# An antibody Fv against a DUF1830 protein

A glutamate sits on one strand of the target, a DUF1830 domain-containing protein from Oscillatoriales, facing the light-chain loops of an antibody Fv. All structures and outcomes here are computed, not measured.

Target: MTIALDRLPKKQEQKFLCFYVNTTHKMQIARISNVENQYWERAVFPGERFLFEGVPEAELEIHQAQENGEIRCERFLCQDLKVDE

Starting binder: VH: QVQLQQPGAELVKPGASVKLSCKASGYTPALVYFNWVKQRPGQGLEWIGNILAFDGKTNYNEKFKRKATLTVDTSSSTAYMQLSSLTSDDSAVYYCVRWDYSGGIYIYWGQGTLVTVSA VL: DIVMTQAAPSVSVTPGESVSISCRSSKSLVDSNGITYLYWFLQRPGQSPQLLIYRLSNRASGVPDRFSGSGSGTAFTLRISRVEAEDVGVYYCLQNYGATKTFGAGTKLELK

Here is the predicted structure of the unmutated complex.
């Protein structure tokens, strides 16, 4: 690494790769809704895993139906789901 | 705001079947249950069963397991209940009820379909 | 199979006074997280039912604070303060503990 690389401008926007796996035996819905204009959701079947793009403020919502039909939601900071590279 | 559209009335003969519809307005989330509730004239509410919009998984009140069959068509946001082998005891109002997760606990009721079983 | 009992088929109350409606379950409605799955609905004359109280004591959106729910794991009370004419109707409790749901038989509120 040269001195010139140490002086390069840092990225103005930090995007990073995230990883999620559904370790339960139930279907889940994964959703990002707390970043304006970047809403998405998808089904995540039992044992399914996927990669997605995160930003520092984004939260991954994991929705799962309980036996009585009520929906439980867990929230994770996408920064906590980063793939270590 | 979700609106559940049900036909106002159905007139059917004993021994026949009827298929009741419930069309939801707007977007239908994958993790939402359509519930069905029976109310005979001047009587209370009976829960029949429900169906999960995403995969069609059902739960039934044991009393209705041989009477009602629940289905859902996610492409049209429409839930269905078929009632079989109709008798006068099946004459009632049948409500479609959707529990919606978004923004809290919201329970939306249709206006009900009056089923009348007469010869 | 959870049985829900509303022992009083009706109650009468003078407008502006308070009333309580009781409901009992044959089994505790409290889960391992301490959540009680007891709901209250109101059906006004000629209308579909509407949610009043969920999970024992939480008011649904738009429900006035003169409605309150309380209880134990098997005995529940809906209290209505300062009763108004719009409160006339039939009140149902509902258990939503497991995969199946059960309504109580209902209690009719009438004004004197």
């Amino acid at each position: 690494m040269t001195i010139a690389l140490d002086r390069l401008p840092k990225k103005q926007e930090q995007k990073f790769l995230c990883f999620y796996v559904n370790t339960t035996h139930k279907m889940q819905i994964a959703r990002i809704s707390n970043v304006e204009n970047q809403y998405w959701e998808r089904a995540v079947f039992p044992g399914e895993r996927f990669l997605f793009e995160g930003v520092p403020e984004a939260e991954l919502e994991i929705h799962q139906a309980q036996e009585n039909g009520e929906i439980r939601c867990e929230r994770f900071l996408c920064q906590d789901l980063k793939v270590d590279e | 705001q979700v609106q559940l559209q049900q036909p106002g009335a159905e007139l059917v003969k004993p021994g026949a079947s009827v298929k009741l519809s419930c069309k939801a307005s707007g977007y239908t989330p994958a993790l939402v249950y359509f519930n069905w509730v029976k109310q005979r004239p001047g009587q209370g509410l009976e829960w029949i069963g429900n169906i999960l919009a995403f995969d069609g998984k059902t739960n039934y009140n044991e009393k209705f397991k041989r009477k009602a069959t629940l289905t859902v068509d996610t492409s049209s946001s429409t839930a269905y209940m078929q009632l079989s082998s109709l008798t006068s005891d099946d004459s009632a109002v049948y409500y479609c009820v959707r529990w919606d997760y978004s923004g809290g606990i919201y329970i939306y009721w249709g206006q009900g379909t009056l089923v009348t079983v007469s010869a | 199979d959870i049985v829900m009992t509303q022992a009083a088929p009706s109650v009468s109350v003078t407008p502006g006074e308070s009333v309580s409606i009781s409901c009992r379950s044959s089994k505790s409605l409290v889960d391992s997280n301490g959540i009680t799955y007891l709901y209250w609905f109101l059906q006004r004359p000629g209308q579909s039912p509407q949610l009043l109280i969920y999970r024992l004591s939480n008011r649904a959106s738009g429900v006035p604070d003169r409605f309150s729910g309380s209880g134990s794991g098997t005995a529940f009370t809906l209290r209505i303060s300062r009763v108004e004419a719009e409160d006339v109707g039939v009140y149902y409790c509902l258990q939503n503990y497991g995969a199946t749901k059960t309504f109580g038989a209902g209690t009719k509120l009438e004004l004197k």

Numbering is sequential along each chain. Binder residues are marked heavy-chain or light-chain, and all others are the target's. Each round alters the running best, initially the starting binder.

## The rim of the site

Heavy-chain F54 rests against M27, A43 and F45, while light-chain N33 makes no steady contact. Do F54->Y and N33->S render the binder less effective? Yes, it is predicted to be less effective. No reliable pose emerges. The added hydroxyl may suit this nonpolar patch poorly, though either substitution could be responsible.

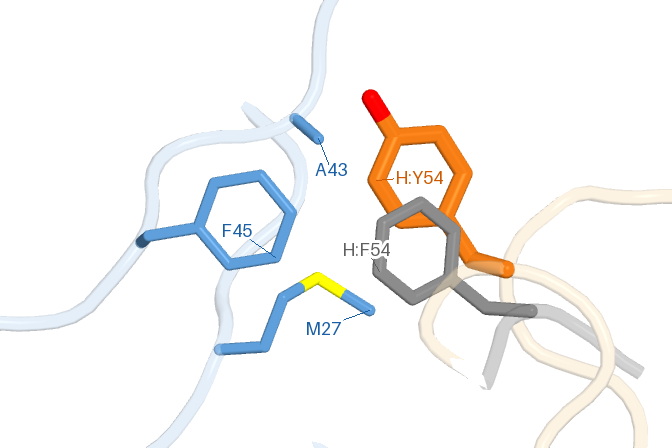
Heavy-chain F54->Y near M27, A43 and F45, with the old side chain gray, the new one orange and target residues blue. Here and below, any dashes link polar atoms that lie close in one sampled model; the text counts only contacts that most of the models share.

Heavy-chain Y27 hydrogen-bonds to E41, and light-chain Y37 lies against E70. Could Y27->F with Y37->H give a tighter hold? No, the predicted hold is far looser, with no trustworthy pose. Phenylalanine lacks the bonding hydroxyl and histidine offers a smaller ring, so both contacts may suffer.

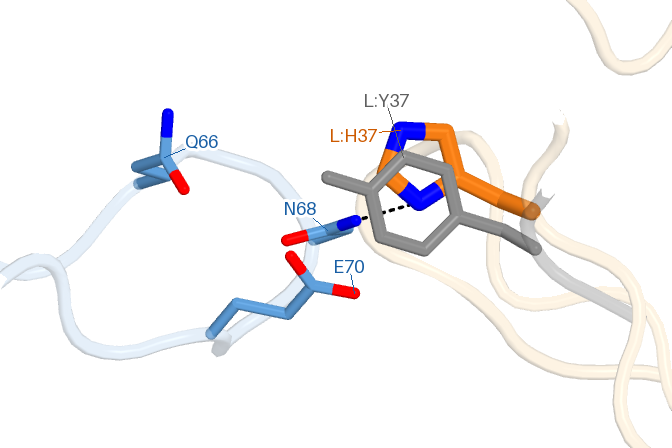
Light-chain Y37->H beside Q66, N68 and E70.

## Around E70 and I71

Heavy-chain G103 has no steady partner, while light-chain N96 touches N68 and bonds to it through the backbone. What do G103->P and N96->S mean for target engagement? Probably stronger engagement, and this becomes the running best.

Light-chain S96 keeps the backbone bond and adds a hydrogen bond to E70, although light-chain K101 loses its bond to N68. The backbone of heavy-chain P103 bonds to R75. A small hydroxyl may fit better beside the carboxylate, and proline may steady the loop.

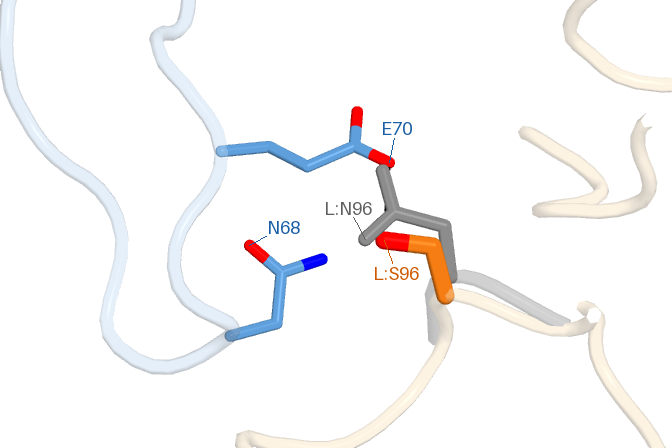
Light-chain N96->S near N68 and E70, with the old binder laid onto the new pose.

Heavy-chain L31 nestles among M27, I29, H63, Q64 and I71, and light-chain R55 forms a salt bridge with E70. Is L31->V with R55->K an upgrade? No, it is a large predicted downgrade, without a dependable pose. Valine may fall short of the patch, and lysine keeps the charge but lacks arginine's reach and flat bonding group.

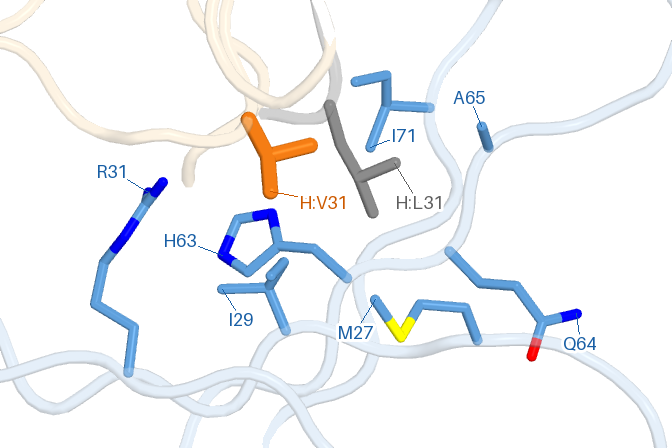
Heavy-chain L31->V among M27, I29, H63, Q64 and I71.

## CDR-H3 and the face bearing I29

Heavy-chain Y101 covers E70 and I71, while heavy-chain S102 grazes R31 and H63. Do Y101->R and S102->G make the binder less effective? Yes, far less effective in the prediction, which finds no convincing pose. Arginine's charge might seem to suit E70, but losing the ring and loosening the loop plausibly cost more.

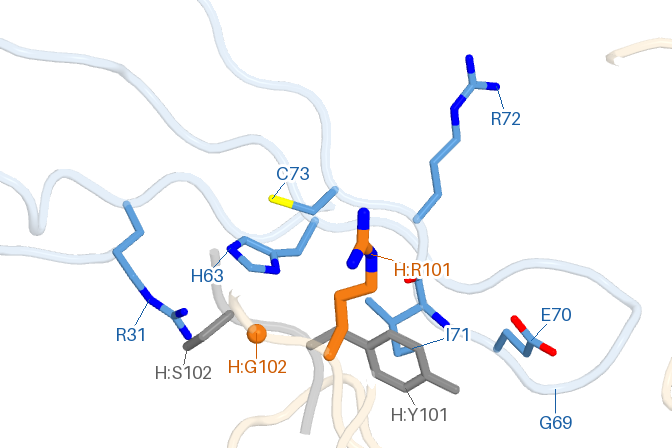
Heavy-chain Y101->R and S102->G near R31, H63, E70 and I71.

Heavy-chain S102 only brushes R31 and H63, as light-chain A99 does E67 and N68. Could S102->I and A99->S tighten the hold? Yes, a much tighter hold is predicted, and both are carried forward.

Heavy-chain I102 packs against I29, R31 and H63, while heavy-chain L31 lets go of Q64. Light-chain S99 remains marginal. The branched hydrocarbon probably fills space that serine leaves empty, although the two substitutions are not tested separately.

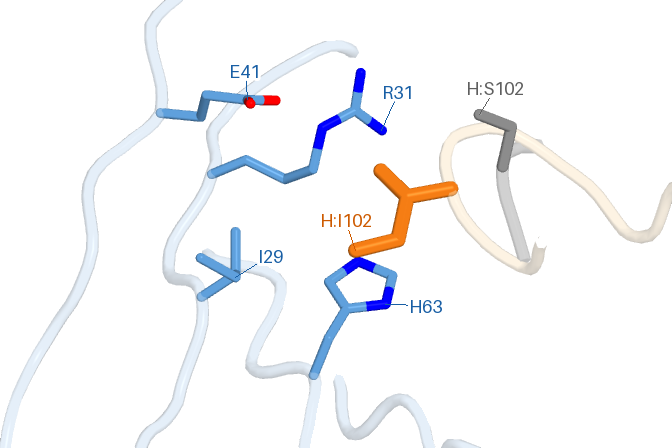
Heavy-chain S102->I near I29, R31 and H63, with the old binder laid onto the new pose.

## The side chains facing E70

Light-chain Y37 now bonds to Q66 and rests on E70, while light-chain R55 pairs with E70 and bonds to the I71 backbone. What follows for engagement from Y37->A and R55->L? Probably far weaker engagement. No credible pose forms, plausibly because neither replacement side chain can hydrogen-bond or balance the glutamate's charge.

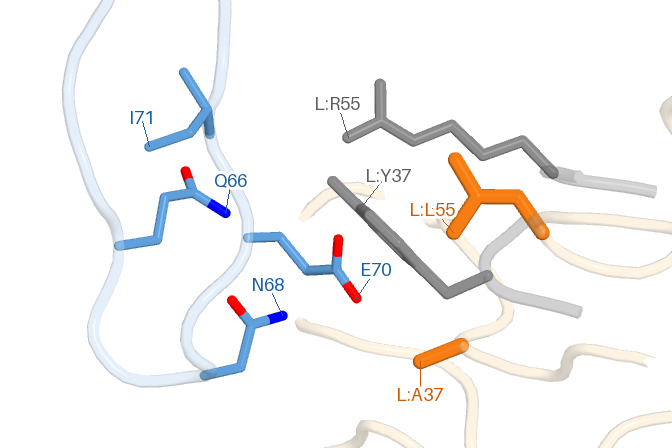
Light-chain Y37->A and R55->L beside Q66, E70 and I71.

Heavy-chain Y33 lies along G69, E70 and I71, and light-chain R55 holds its salt bridge. Is Y33->H with R55->Y an upgrade? No, the prediction is a steep downgrade.

The pose shifts. Heavy-chain H33 only skims G69, and heavy-chain contacts with M27, F45 and I29 are lost. Light-chain Y55 hydrogen-bonds to E70, but a neutral donor may be a poor replacement for a charged partner.

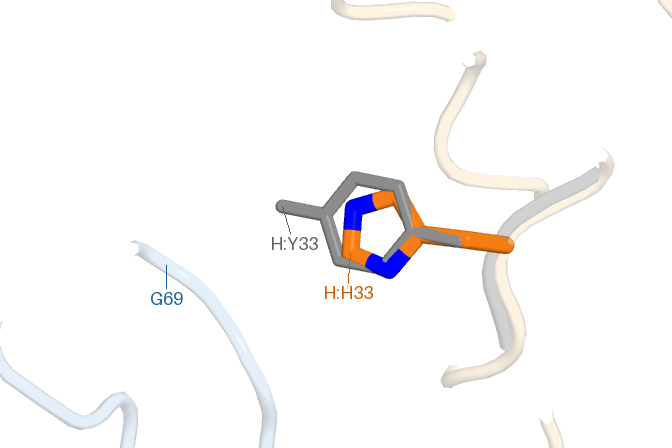
Heavy-chain Y33->H beside G69, with the old binder laid onto the new pose.

Heavy-chain P103 now just grazes R31, while light-chain R55 engages E70 and I71. Do P103->R and R55->F leave the binder less effective? Yes, it is expected to be much less effective.

Heavy-chain R103 bonds to the backbone of target S33, but light-chain F55 hardly reaches E70 and heavy-chain I102 loses R31. The new bond apparently cannot repay the missing salt bridge.

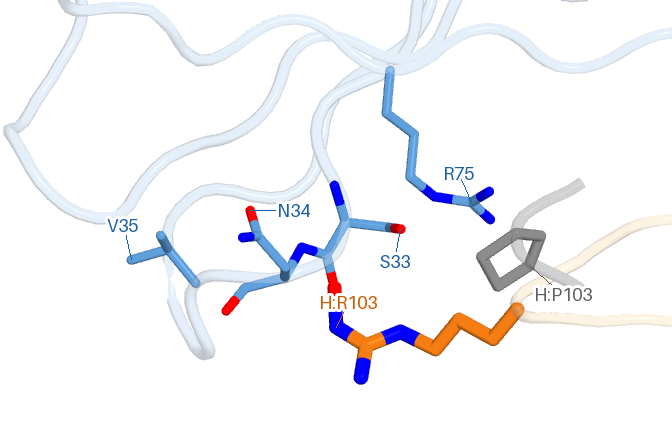
Heavy-chain P103->R near S33, N34, V35 and R75, with the old binder laid onto the new pose.

## CDR-L3 and the N68 loop

Heavy-chain Y101 packs against E70 and I71, and light-chain G98 lightly touches N68. Could Y101->H and G98->L give a tighter hold? No, the modelled hold is far looser.

Heavy-chain H101 bonds to E70 and keeps I71, but neither it nor heavy-chain Y33 packs against E70 any longer. Light-chain L98 stays peripheral, though light-chain S99 and K101 gain contact with N68. Thinner cover over the glutamate may explain the loss.

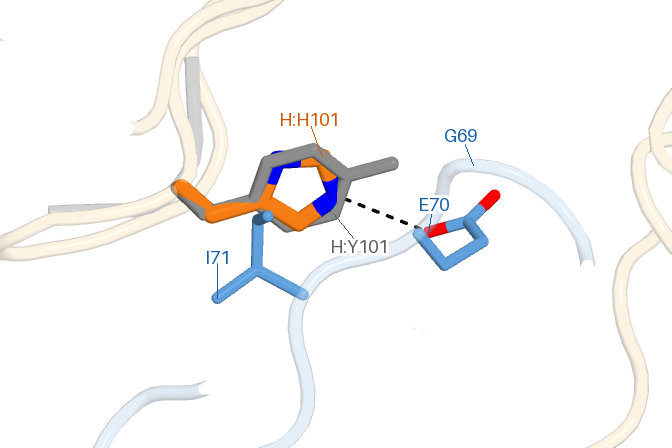
Heavy-chain Y101->H beside G69, E70 and I71.

Light-chain G98 grazes N68, and light-chain T100 has no steady contact. How do G98->E and T100->S affect engagement? Probably stronger engagement, giving a new running best. Neither residue gains a contact, though light-chain S99 settles against N68. The loop may sit better, but the contacts explain little.

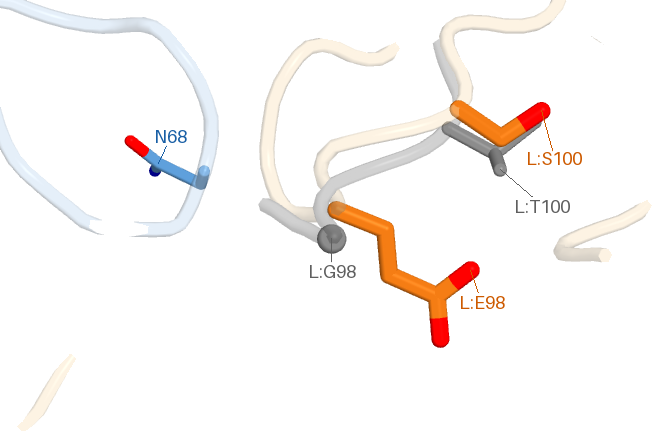
Light-chain G98->E and T100->S near N68.

## The hydrophobic patch and its neighbors

Heavy-chain L31 touches M27, I29, H63 and I71, while light-chain Y39 bonds to and packs against E70. Is L31->Y with Y39->L an upgrade? No, it is a large computed downgrade, with no reliable pose. Leucine removes a hydrogen-bond donor from E70, a plausible cause, though the bulkier heavy-chain residue may contribute.

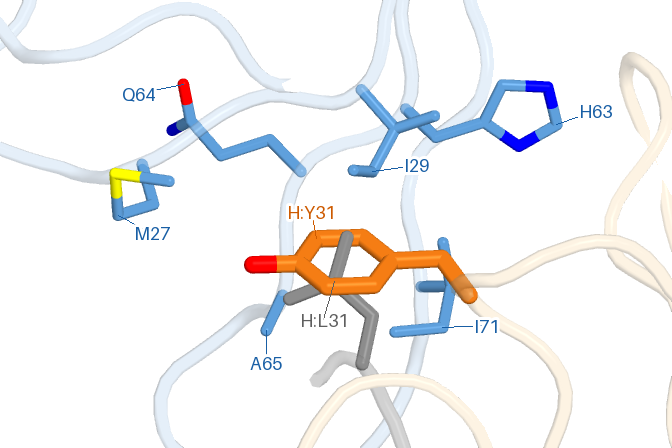
Heavy-chain L31->Y among M27, I29, H63 and I71.

Heavy-chain Y101 now hydrogen-bonds to E70 as well as covering it and I71. Heavy-chain I102 meets I29, R31 and H63. Do Y101->W and I102->Y render the binder less effective? Yes, far less so by prediction.

Heavy-chain W101 keeps the packing without the bond, heavy-chain Y102 misses R31, and heavy-chain Y33 loses E70. The larger side chains seem to fit less closely.

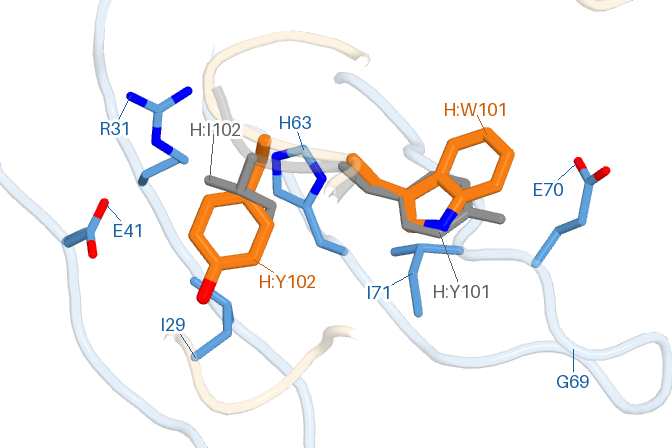
Heavy-chain Y101->W and I102->Y near I29, R31, H63, E70 and I71.

Heavy-chain I102 lies against I29, R31 and H63, and light-chain E98 brushes N68. Could I102->S and E98->G tighten the hold? No, a far looser hold is expected.

Heavy-chain S102 merely grazes R31, heavy-chain Y101 loses its bond to E70, and light-chain S99 leaves N68. These reversions support the idea that isoleucine fills a gap, without isolating its effect.

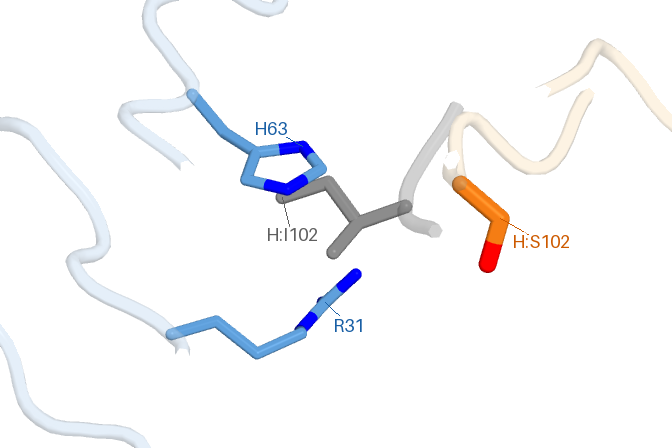
Heavy-chain I102->S near R31 and H63, with the old binder laid onto the new pose.

## From the N68 loop to M27

Heavy-chain Y101 holds E70 and I71, while light-chain E98 skims N68. What is the consequence of Y101->H and E98->S? Probably weaker engagement.

Heavy-chain H101 keeps tyrosine's contacts and adds a bond to the I71 backbone. Light-chain S98 stays marginal, however, while heavy-chain Y33 loses E70 and light-chain S99 loses N68. The neighbors' packing may matter more than the extra bond.

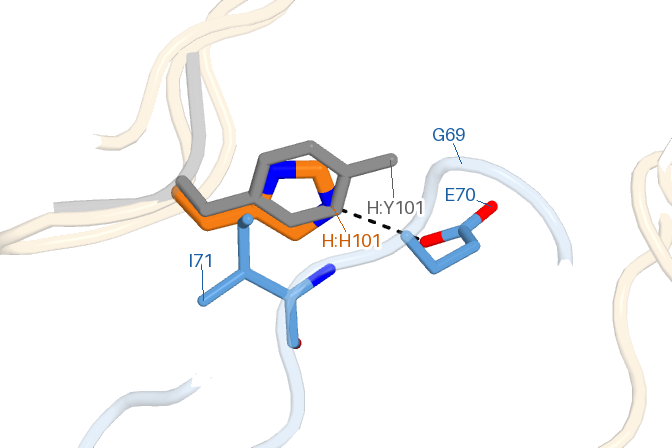
Heavy-chain Y101->H next to G69, E70 and I71.

Heavy-chain L31 occupies the patch of M27, I29, H63 and I71, and heavy-chain N59 grazes E67 and G69. Is L31->Y with N59->F an upgrade? No, it is a predicted downgrade.

Heavy-chain Y31 adds Q64, A65 and a bond to the M27 backbone, while heavy-chain F59 packs against E67 and G69. These contacts do not explain the decline. Tyrosine can evidently fit here, which points toward light-chain Y39->L as the cause of the earlier lost pose.

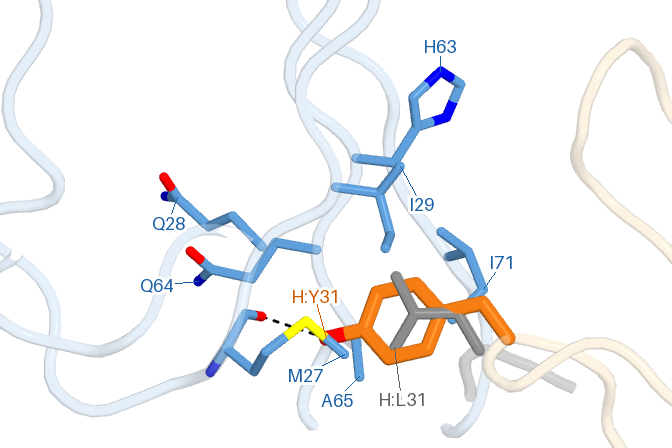
Heavy-chain L31->Y near M27, I29, H63, Q64, A65 and I71.

## What the target wants

The best design carries heavy-chain S102->I and G103->P with light-chain N96->S, G98->E, A99->S and T100->S. Its modelled interface is confident, and its predicted binding is far better than the starting binder's.

Its sequence: VH: QVQLQQPGAELVKPGASVKLSCKASGYTPALVYFNWVKQRPGQGLEWIGNILAFDGKTNYNEKFKRKATLTVDTSSSTAYMQLSSLTSDDSAVYYCVRWDYIPGIYIYWGQGTLVTVSA VL: DIVMTQAAPSVSVTPGESVSISCRSSKSLVDSNGITYLYWFLQRPGQSPQLLIYRLSNRASGVPDRFSGSGSGTAFTLRISRVEAEDVGVYYCLQSYESSKTFGAGTKLELK

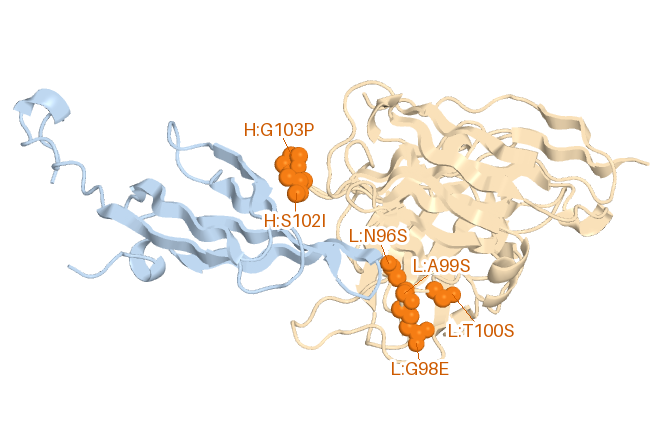
The whole final complex, with the target pale blue, the binder pale orange and side chains that differ from the start as orange spheres.

Because substitutions come in pairs, each position's preference is an inference. The predictions favor surrounding E70 with a positive charge from light-chain R55, hydroxyls from light-chain Y39 and S96 and heavy-chain Y101, and rings from heavy-chain Y33 and light-chain Y37. They favor medium-sized aliphatic side chains, heavy-chain L31 and I102, over I29 and H63, and a nonpolar ring, heavy-chain F54, against M27 and F45. At N68, they favor backbone bonds from light-chain S96 and Y97, with light-chain S99 packed alongside.

They argue against replacing light-chain R55, even with lysine, against exchanging the tyrosines around E70, and against shrinking or enlarging heavy-chain L31 and I102. Extra contacts alone do not assure better predicted binding.